# Recognizing a charged and nonpolar patch on a metallo-hydrolase

A surface that sets nonpolar side chains among positive charges asks a binder to exclude water from the former while leaving the latter paired or solvated. This site, on an MBL fold metallo-hydrolase from Actinomycetes, poses that problem to a 64-residue minibinder. All structures and binding outcomes here come from computation, not from experiment.

Target sequence: MKLTKLGHACWRLEKDGRTLVIDPGSFSGEGLLDGADAVLITHEHFDHVDANLLKNAGPGLEVFTCRAVADQLGRILAKVQVVQHGDAFTTAGFDVRAVGEWHARNLPDVPPVQNVGFLVDDEVFYPGDALTPPGVEVPTLLVPTGGPWLKASDTILYLREVRPARAYSTHDGLYNEIGLKLVDNWLGGEAEAQKADFRRIPVGESVEIS

Starting binder: GVPEENIIRFDDEDEFWDRAEAVSLENPDWIHDSFEEDGGKYEVFIFYDENGNAVLKLRYRVPQ

Structure prediction before any mutation:
């Protein structure tokens, strides 16, 4: 399986000539759906779903997401299916489990929006904008490292809870170069402590995992 | 723009969406834009052929 960082929260997963894209949002680059067979969308925030991009997709694209995003998109040509915590499905040759229910809180008195995380092929867990425990061992975690809802300790304590063999920085599009170096330092320190592969993948670059 | 003879108008939502799906499946090398016109009075598809030419417009009149 090849993972490609498309920027901010968007990841491209490729296996056996099939392509899955997660969270194609407005803070990511261009061509996010190029060659995509399926899309997973964790929640309704525009940095995780570019509504115009999905509305311009053809009927051959499968989309799996929470109710809030499906309602936001409305009727489109792509095949939208609503999933929730505990659902299992297969799309584009990938086996997927939906894990989690809610976005992390920004403010304690503001209700969170829906957020569903995705465990792909029992290999890659993408929590979205949450620190959801995956509930099982996961080899690879696409870990949030930024956002107005997140401190550095949230990321590190999540890595200590999950203990994946690999973790790659996600939601890092709001940082300038200084902030990205701080992310690299925090991840690097914990990678040494756990003897694991925790790092930021540069936008447009790929990593092969098995 | 799309020439007038290549504009198809719909008053039925299901016919509009069925036609857009059929055009897309019949022409896998075409792309489209979908958007609202005139403050949401109309929903529109514009299809572009493999050379980037706008070749078909489907327009649905949204009930008030």
């Amino acid at each position: 399986m090849k993972l490609t960082k498309l920027g901010h929260a968007c990841w491209r997963l490729e296996k056996d000539g099939r392509t899955l894209v997660i969270d194609p949002g407005s803070f990511s680059g261009e061509g996010l759906l190029d060659g995509a067979d399926a899309v997973l969308i964790t929640h309704e925030h525009f940095d995780h779903v570019d509504a115009n991009l999905l509305k311009n997709a053809g009927p051959g694209l499968e989309v799996f997401t929470c109710r809030a995003v499906a309602d936001q998109l409305g009727r489109i040509l792509a095949k939208v299916q609503v999933v929730q915590h505990g659902d299992a499905f297969t799309t584009a040759g990938f086996d997927v489990r939906a894990v989690g229910e809610w976005h992390a809180r920004n403010l304690p008195d503001v209700p969170p929006v829906q957020n569903v995380g995705f465990l792909v092929d029992d290999e890659v867990f993408y929590p979205g904008d949450a620190l959801t425990p995956p509930g099982v061992e996961v080899p690879t975690l696409l870990v949030p490292t930024g956002g107005p809802w997140l401190k550095a300790s949230d990321t590190i304590l999540y890595l200590r809870e999950v203990r994946p063999a690999r973790a790659y920085s996600t939601h890092d599009g709001l940082y300038n170069e200084i902030g990205l170096k701080l992310v690299d330092n925090w991840l690097g320190g914990e990678a040494e402590a756990q003897k694991a592969d925790f790092r930021r993948i540069p936008v447009g670059e790929s990593v092969e995992i098995s | 723009g799309v020439p007038e003879e290549n504009i198809i108008r719909f008053d039925d939502e299901d016919e509009f969406w069925d036609r857009a799906e059929a055009v897309s499946l019949e022409n896998p090398d075409w792309i489209h834009d979908s958007f609202e016109e005139d403050g949401g009075k109309y929903e529109v598809f514009i299809f572009y052929d493999e050379n980037g030419n706008a070749v078909l417009k489907l327009r649905y009149r949204v009930p008030q």

The binder's first helix faces the target's loop residues Pro59, Arg75, Ile76 and Leu77, along with Lys79 on a strand. Its second strand meets the target's helical Lys55 and Asn56, and its third reaches Leu77. Each candidate carries substitutions in the binder and is compared with the reference, the best design so far.

## The helix and the neighbouring strands

The first candidate changes the helix: Glu13 to Ala, Asp14 to Asn, Glu21 to Lys and Leu25 to Val. On the target, Glu13 grazes Arg75, Asp14 and Glu21 form salt bridges with Arg75 and Lys79 respectively, and Glu21 and Leu25 rest on Pro59. The candidate ranks lower. Asn14 offers only a hydrogen bond, Lys21 loses the salt bridge, and Val25 scarcely reaches the proline. Removing negative charge opposite a basic surface is a plausible cause, though no substitution is isolated.

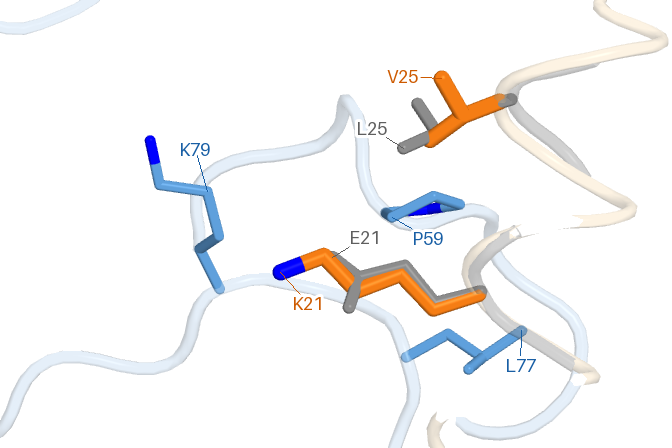
Glu21 to Lys and Leu25 to Val near Pro59, Leu77 and Lys79, with old side chains gray, new ones orange and target residues blue. These views use one predicted model apiece and draw its polar contacts as dashes; a bond that most other predictions lack is treated as absent in the text.

On the second strand comes His32 to Ser. The histidine lies against the target's Asn56 and hydrogen-bonds to its backbone. This design ranks lower. Serine only brushes Asn56, and is probably too small to replace the ring.

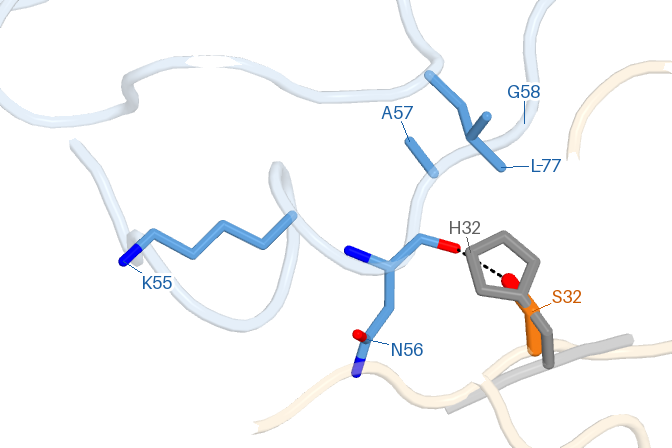
His32 to Ser beside the target's Lys55 through Gly58 and Leu77.

The next candidate combines Ser24 to Asn, Leu25 to Ile, Asp33 to Tyr and Phe45 to Tyr. On the target, Ser24 and Leu25 cover Pro59, Asp33 hydrogen-bonds to Asn56, and Phe45 meets Leu77. It ranks far lower, and no reliable complex emerges to show why.

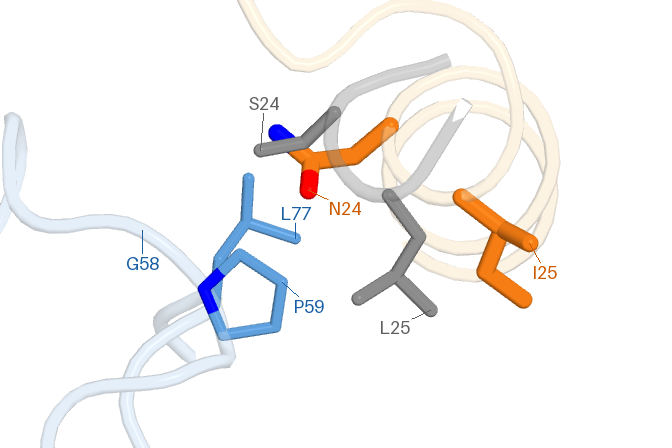
Ser24 to Asn and Leu25 to Ile near the target's Gly58, Pro59 and Leu77.

Glu13 to Trp replaces a helix residue that skims the target's Arg75. The result ranks lower. The indole lies against Arg75 and binder Asp18 gains a salt bridge to it, but binder Glu21 leaves Pro59. The added contact may not repay the lost charge and packing.

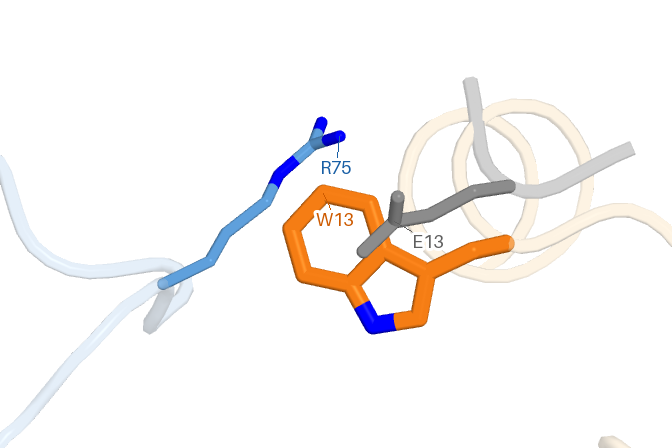
Glu13 to Trp beside the target's Arg75.

His32 to Ile again alters the residue that packs against and hydrogen-bonds to the target's Asn56. This candidate ranks higher and becomes the reference. Ile32 lightly touches the target's Asn56, Ala57, Gly58 and Leu77. Binder Glu13 gains a salt bridge to Arg75, while Asp33 loses its hydrogen bond. Such light contacts explain little, but a branched nonpolar side chain favors strands and may shelter this patch better than histidine or serine.

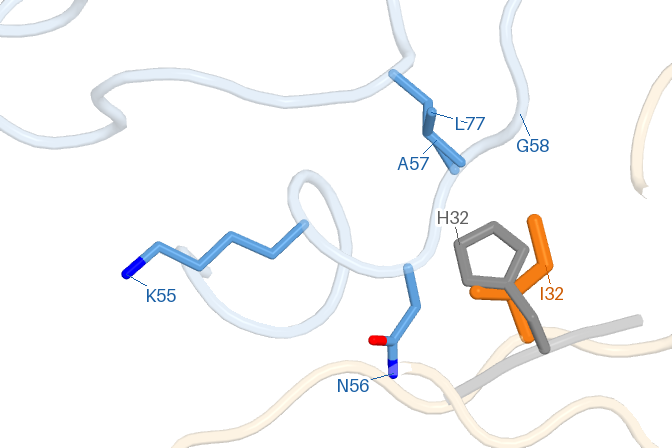
His32 to Ile beside the target's Lys55 through Gly58 and Leu77.

## Around the target's Arg75 and Leu77

Glu13 to Phe, Asp14 to Thr, Leu25 to Val and Asp33 to Glu arrive together. Glu13 and Asp14 pair with the target's Arg75, Leu25 covers its Pro59, and Asp33 grazes its Asn56. The combination ranks far lower. Its binding mode is uncertain, although stripping the arginine of its acidic partners is a reasonable suspect.

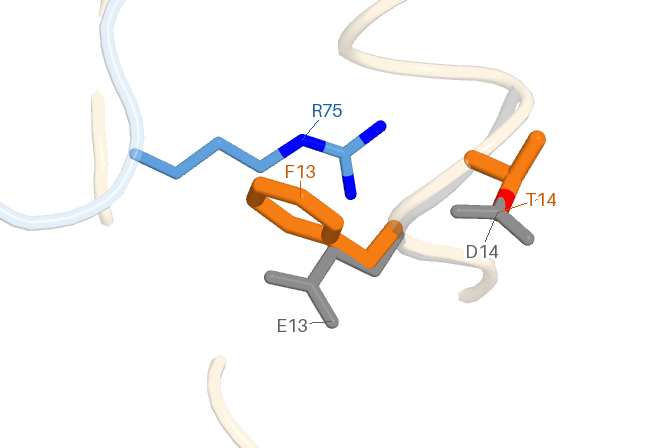
Glu13 to Phe and Asp14 to Thr near the target's Arg75, with the variant laid onto the earlier design's pose.

Phe45 to Tyr, now alone, adds a hydroxyl to the third-strand ring that rests on the target's Leu77. It ranks lower. The contact persists, so the penalty may come from placing a polar group in nonpolar surroundings.

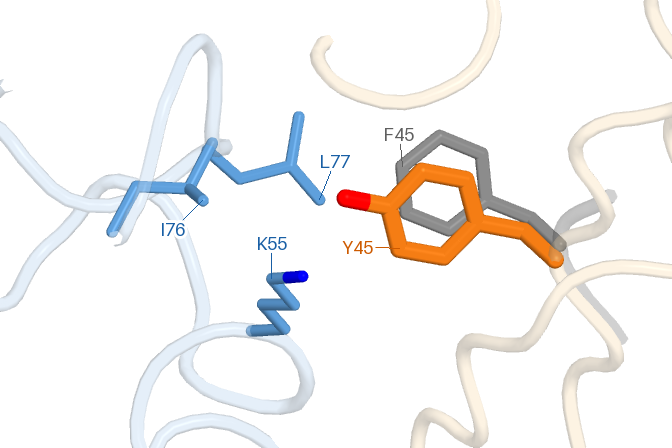
Phe45 to Tyr near the target's Lys55, Ile76 and Leu77.

Glu26 to Ala alters a helix position with no lasting target contact. The ranking is essentially unchanged, and the reference stays. Alanine likewise makes no steady contact, which probably explains the indifference.

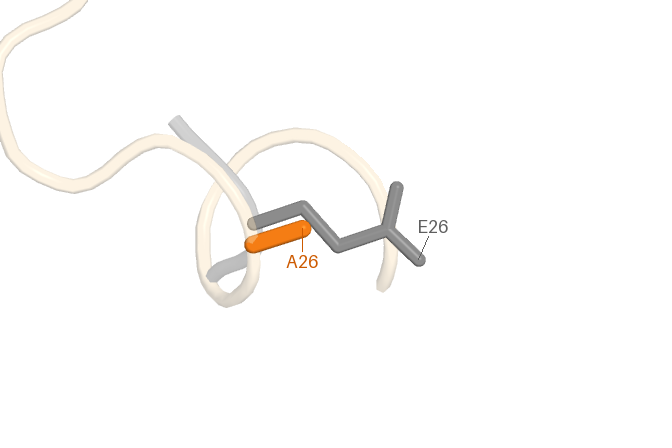
Glu26 to Ala, with no target residue close enough to be drawn.

Another candidate joins Glu15 to Ala, Trp17 to Phe, Asp29 to Asn and Phe35 to Leu. Only Trp17, in the helix, consistently touches the target, spanning Arg75, Ile76 and Leu77. The design ranks higher, and all four substitutions pass into the reference. Phe17 keeps Arg75 and Ile76, and binder Ser34 now packs against the target's Lys55. The smaller ring may seat better, but the other substitutions could equally act through the binder's fold or charge.

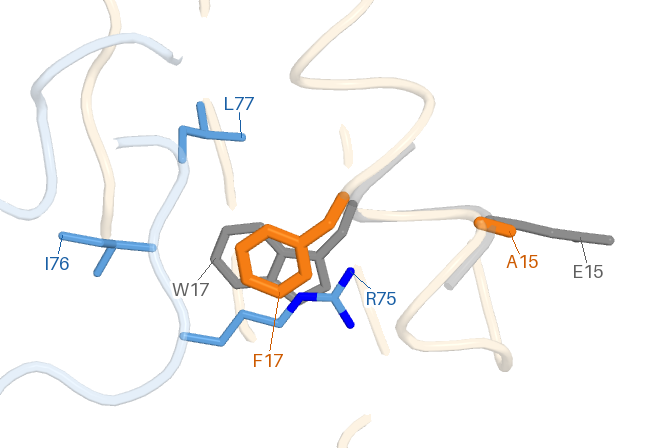
Trp17 to Phe and Glu15 to Ala, with the target's Arg75, Ile76 and Leu77.

## The helix face and the strand edge

Phe17 to Asp exchanges the ring lying on the target's Arg75 and Ile76 for a carboxylate. This ranks far lower, with no dependable placement of the binder. Despite the nearby arginine, the position appears to need nonpolar surface more than complementary charge.

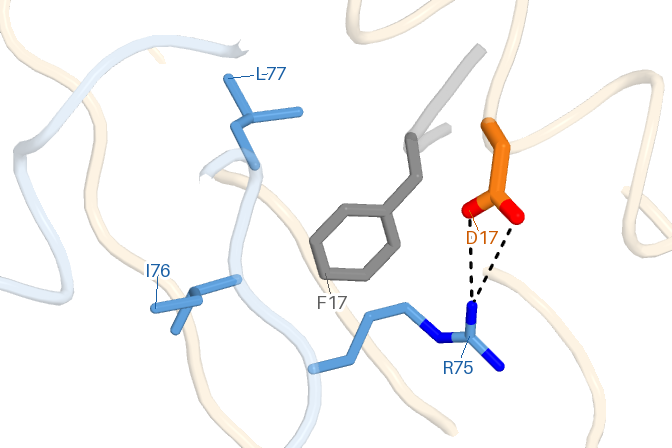
Phe17 to Asp near the target's Arg75, Ile76 and Leu77.

Asp14 to Glu, Phe17 to Arg, Ala20 to Val and Ser34 to Asn follow as a group. The original residues engage, respectively, the target's Arg75, its Arg75 and Ile76, its Leu77, and its Lys55 and Asn56. The group ranks far lower and yields no trustworthy complex. Arg17 could repel Arg75 and Val20 could crowd Leu77, but these effects cannot be separated.

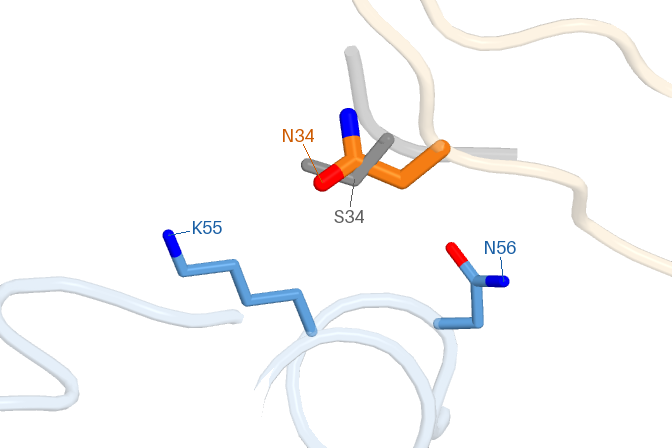
Ser34 to Asn beside the target's Lys55 and Asn56.

Phe17 to Tyr and Ser24 to Val accompany Ile32 to His and Ser34 to Ala. On the target, Phe17 covers Arg75 and Ile76, Ser24 meets Pro59, Ile32 lightly touches Asn56 and its neighbours, and Ser34 engages Lys55 and Asn56. The candidate ranks far lower. Packing largely survives, and Tyr17 and His32 add hydrogen bonds to the target's backbone, but binder Glu21 loses Lys79. That loss and the return of histidine may both contribute; extra hydrogen bonds do not guarantee stronger predicted binding.

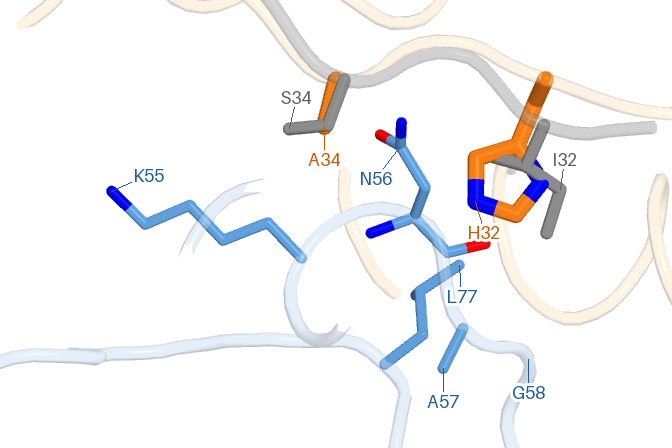
Ile32 to His and Ser34 to Ala near the target's Lys55 through Gly58 and Leu77.

Ser34 to Tyr enlarges a strand residue that packs against the target's Lys55 and hydrogen-bonds through its own backbone to Asn56. It ranks about level with the reference, which is retained. Both interactions remain, while binder Asp18 replaces Glu13 at Arg75. A bond made by the main chain can presumably accommodate different side chains.

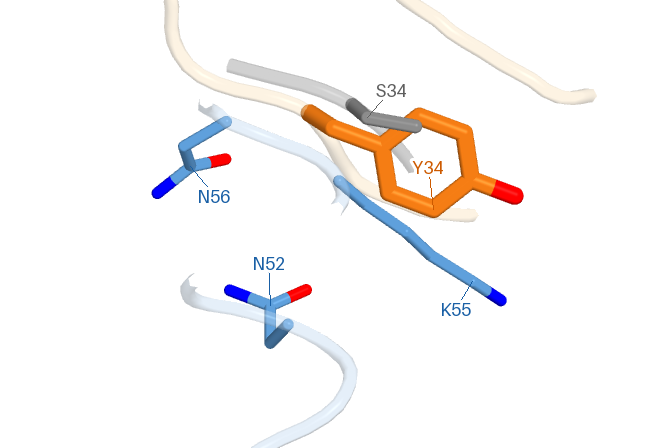
Ser34 to Tyr near the target's Asn52, Lys55 and Asn56.

Phe17 to Leu puts an aliphatic group in place of the ring on the target's Arg75 and Ile76. The design ranks far lower. Leu17 reaches only Arg75, where binder Asp18 takes over from Glu13. Binder Glu21 and Phe45 lose the target's Lys79 and Leu77, respectively. Hydrophobicity alone seems insufficient, and the flat ring may position the wider interface.

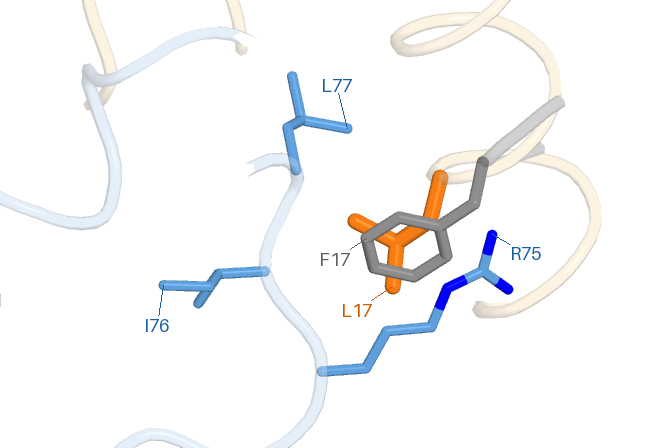
Phe17 to Leu near the target's Arg75, Ile76 and Leu77.

Glu21 to Asp shortens the helix residue that rests on the target's Pro59 and pairs with its Lys79. It ranks lower. Asp21 keeps the proline but loses the salt bridge, probably for lack of reach. New packing by binder Glu13 on Arg75, and by Phe17 and Ile32 on Leu77, does not compensate.

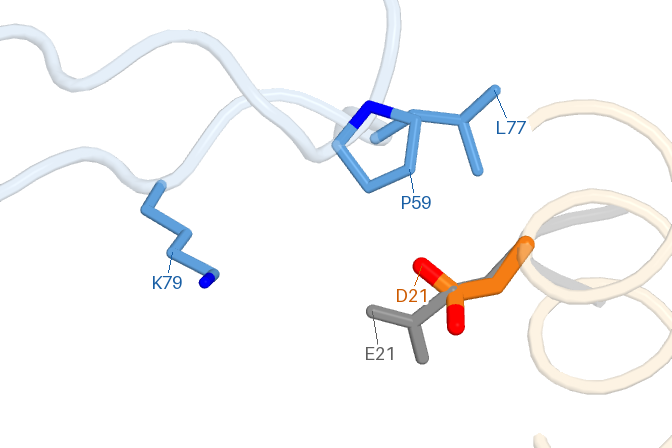
Glu21 to Asp near the target's Pro59, Leu77 and Lys79.

## What the site asks of a binder

The best design carries His32 to Ile together with Glu15 to Ala, Trp17 to Phe, Asp29 to Asn and Phe35 to Leu. It ranks far higher than the start, and its interface is confidently predicted.

Final binder: GVPEENIIRFDDEDAFFDRAEAVSLENPNWIIDSLEEDGGKYEVFIFYDENGNAVLKLRYRVPQ

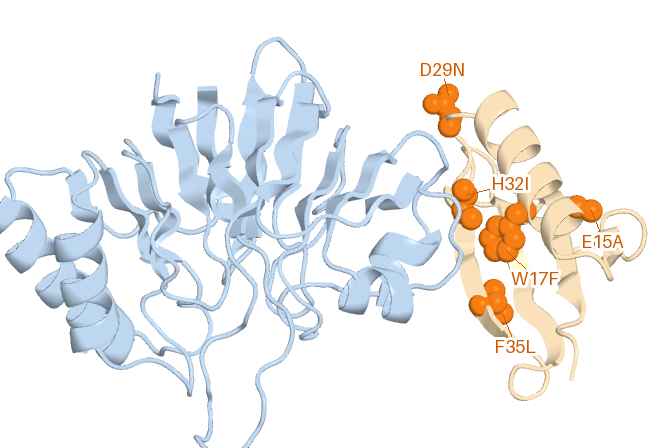
The final complex, with the target pale blue, the binder pale orange and side chains that differ from the start as orange spheres.

The predictions favor an aromatic ring at binder position 17 over the target's Arg75 and Ile76, with Phe45 against its Leu77 and nonpolar Ile32 nearby. Around these, they favor acids: Glu13 and Asp14 for Arg75, and a full-length Glu21 for Lys79. Binder Ala20 on Leu77, and Ser24 and Leu25 on Pro59, complete the packing, though none is varied alone. Position 34 bonds to the target's Asn56 through its backbone and accepts serine or tyrosine.

The predictions argue against aspartate or leucine at binder position 17, tryptophan at 13, serine at 32, an added hydroxyl at 45, and a shorter acid at 21.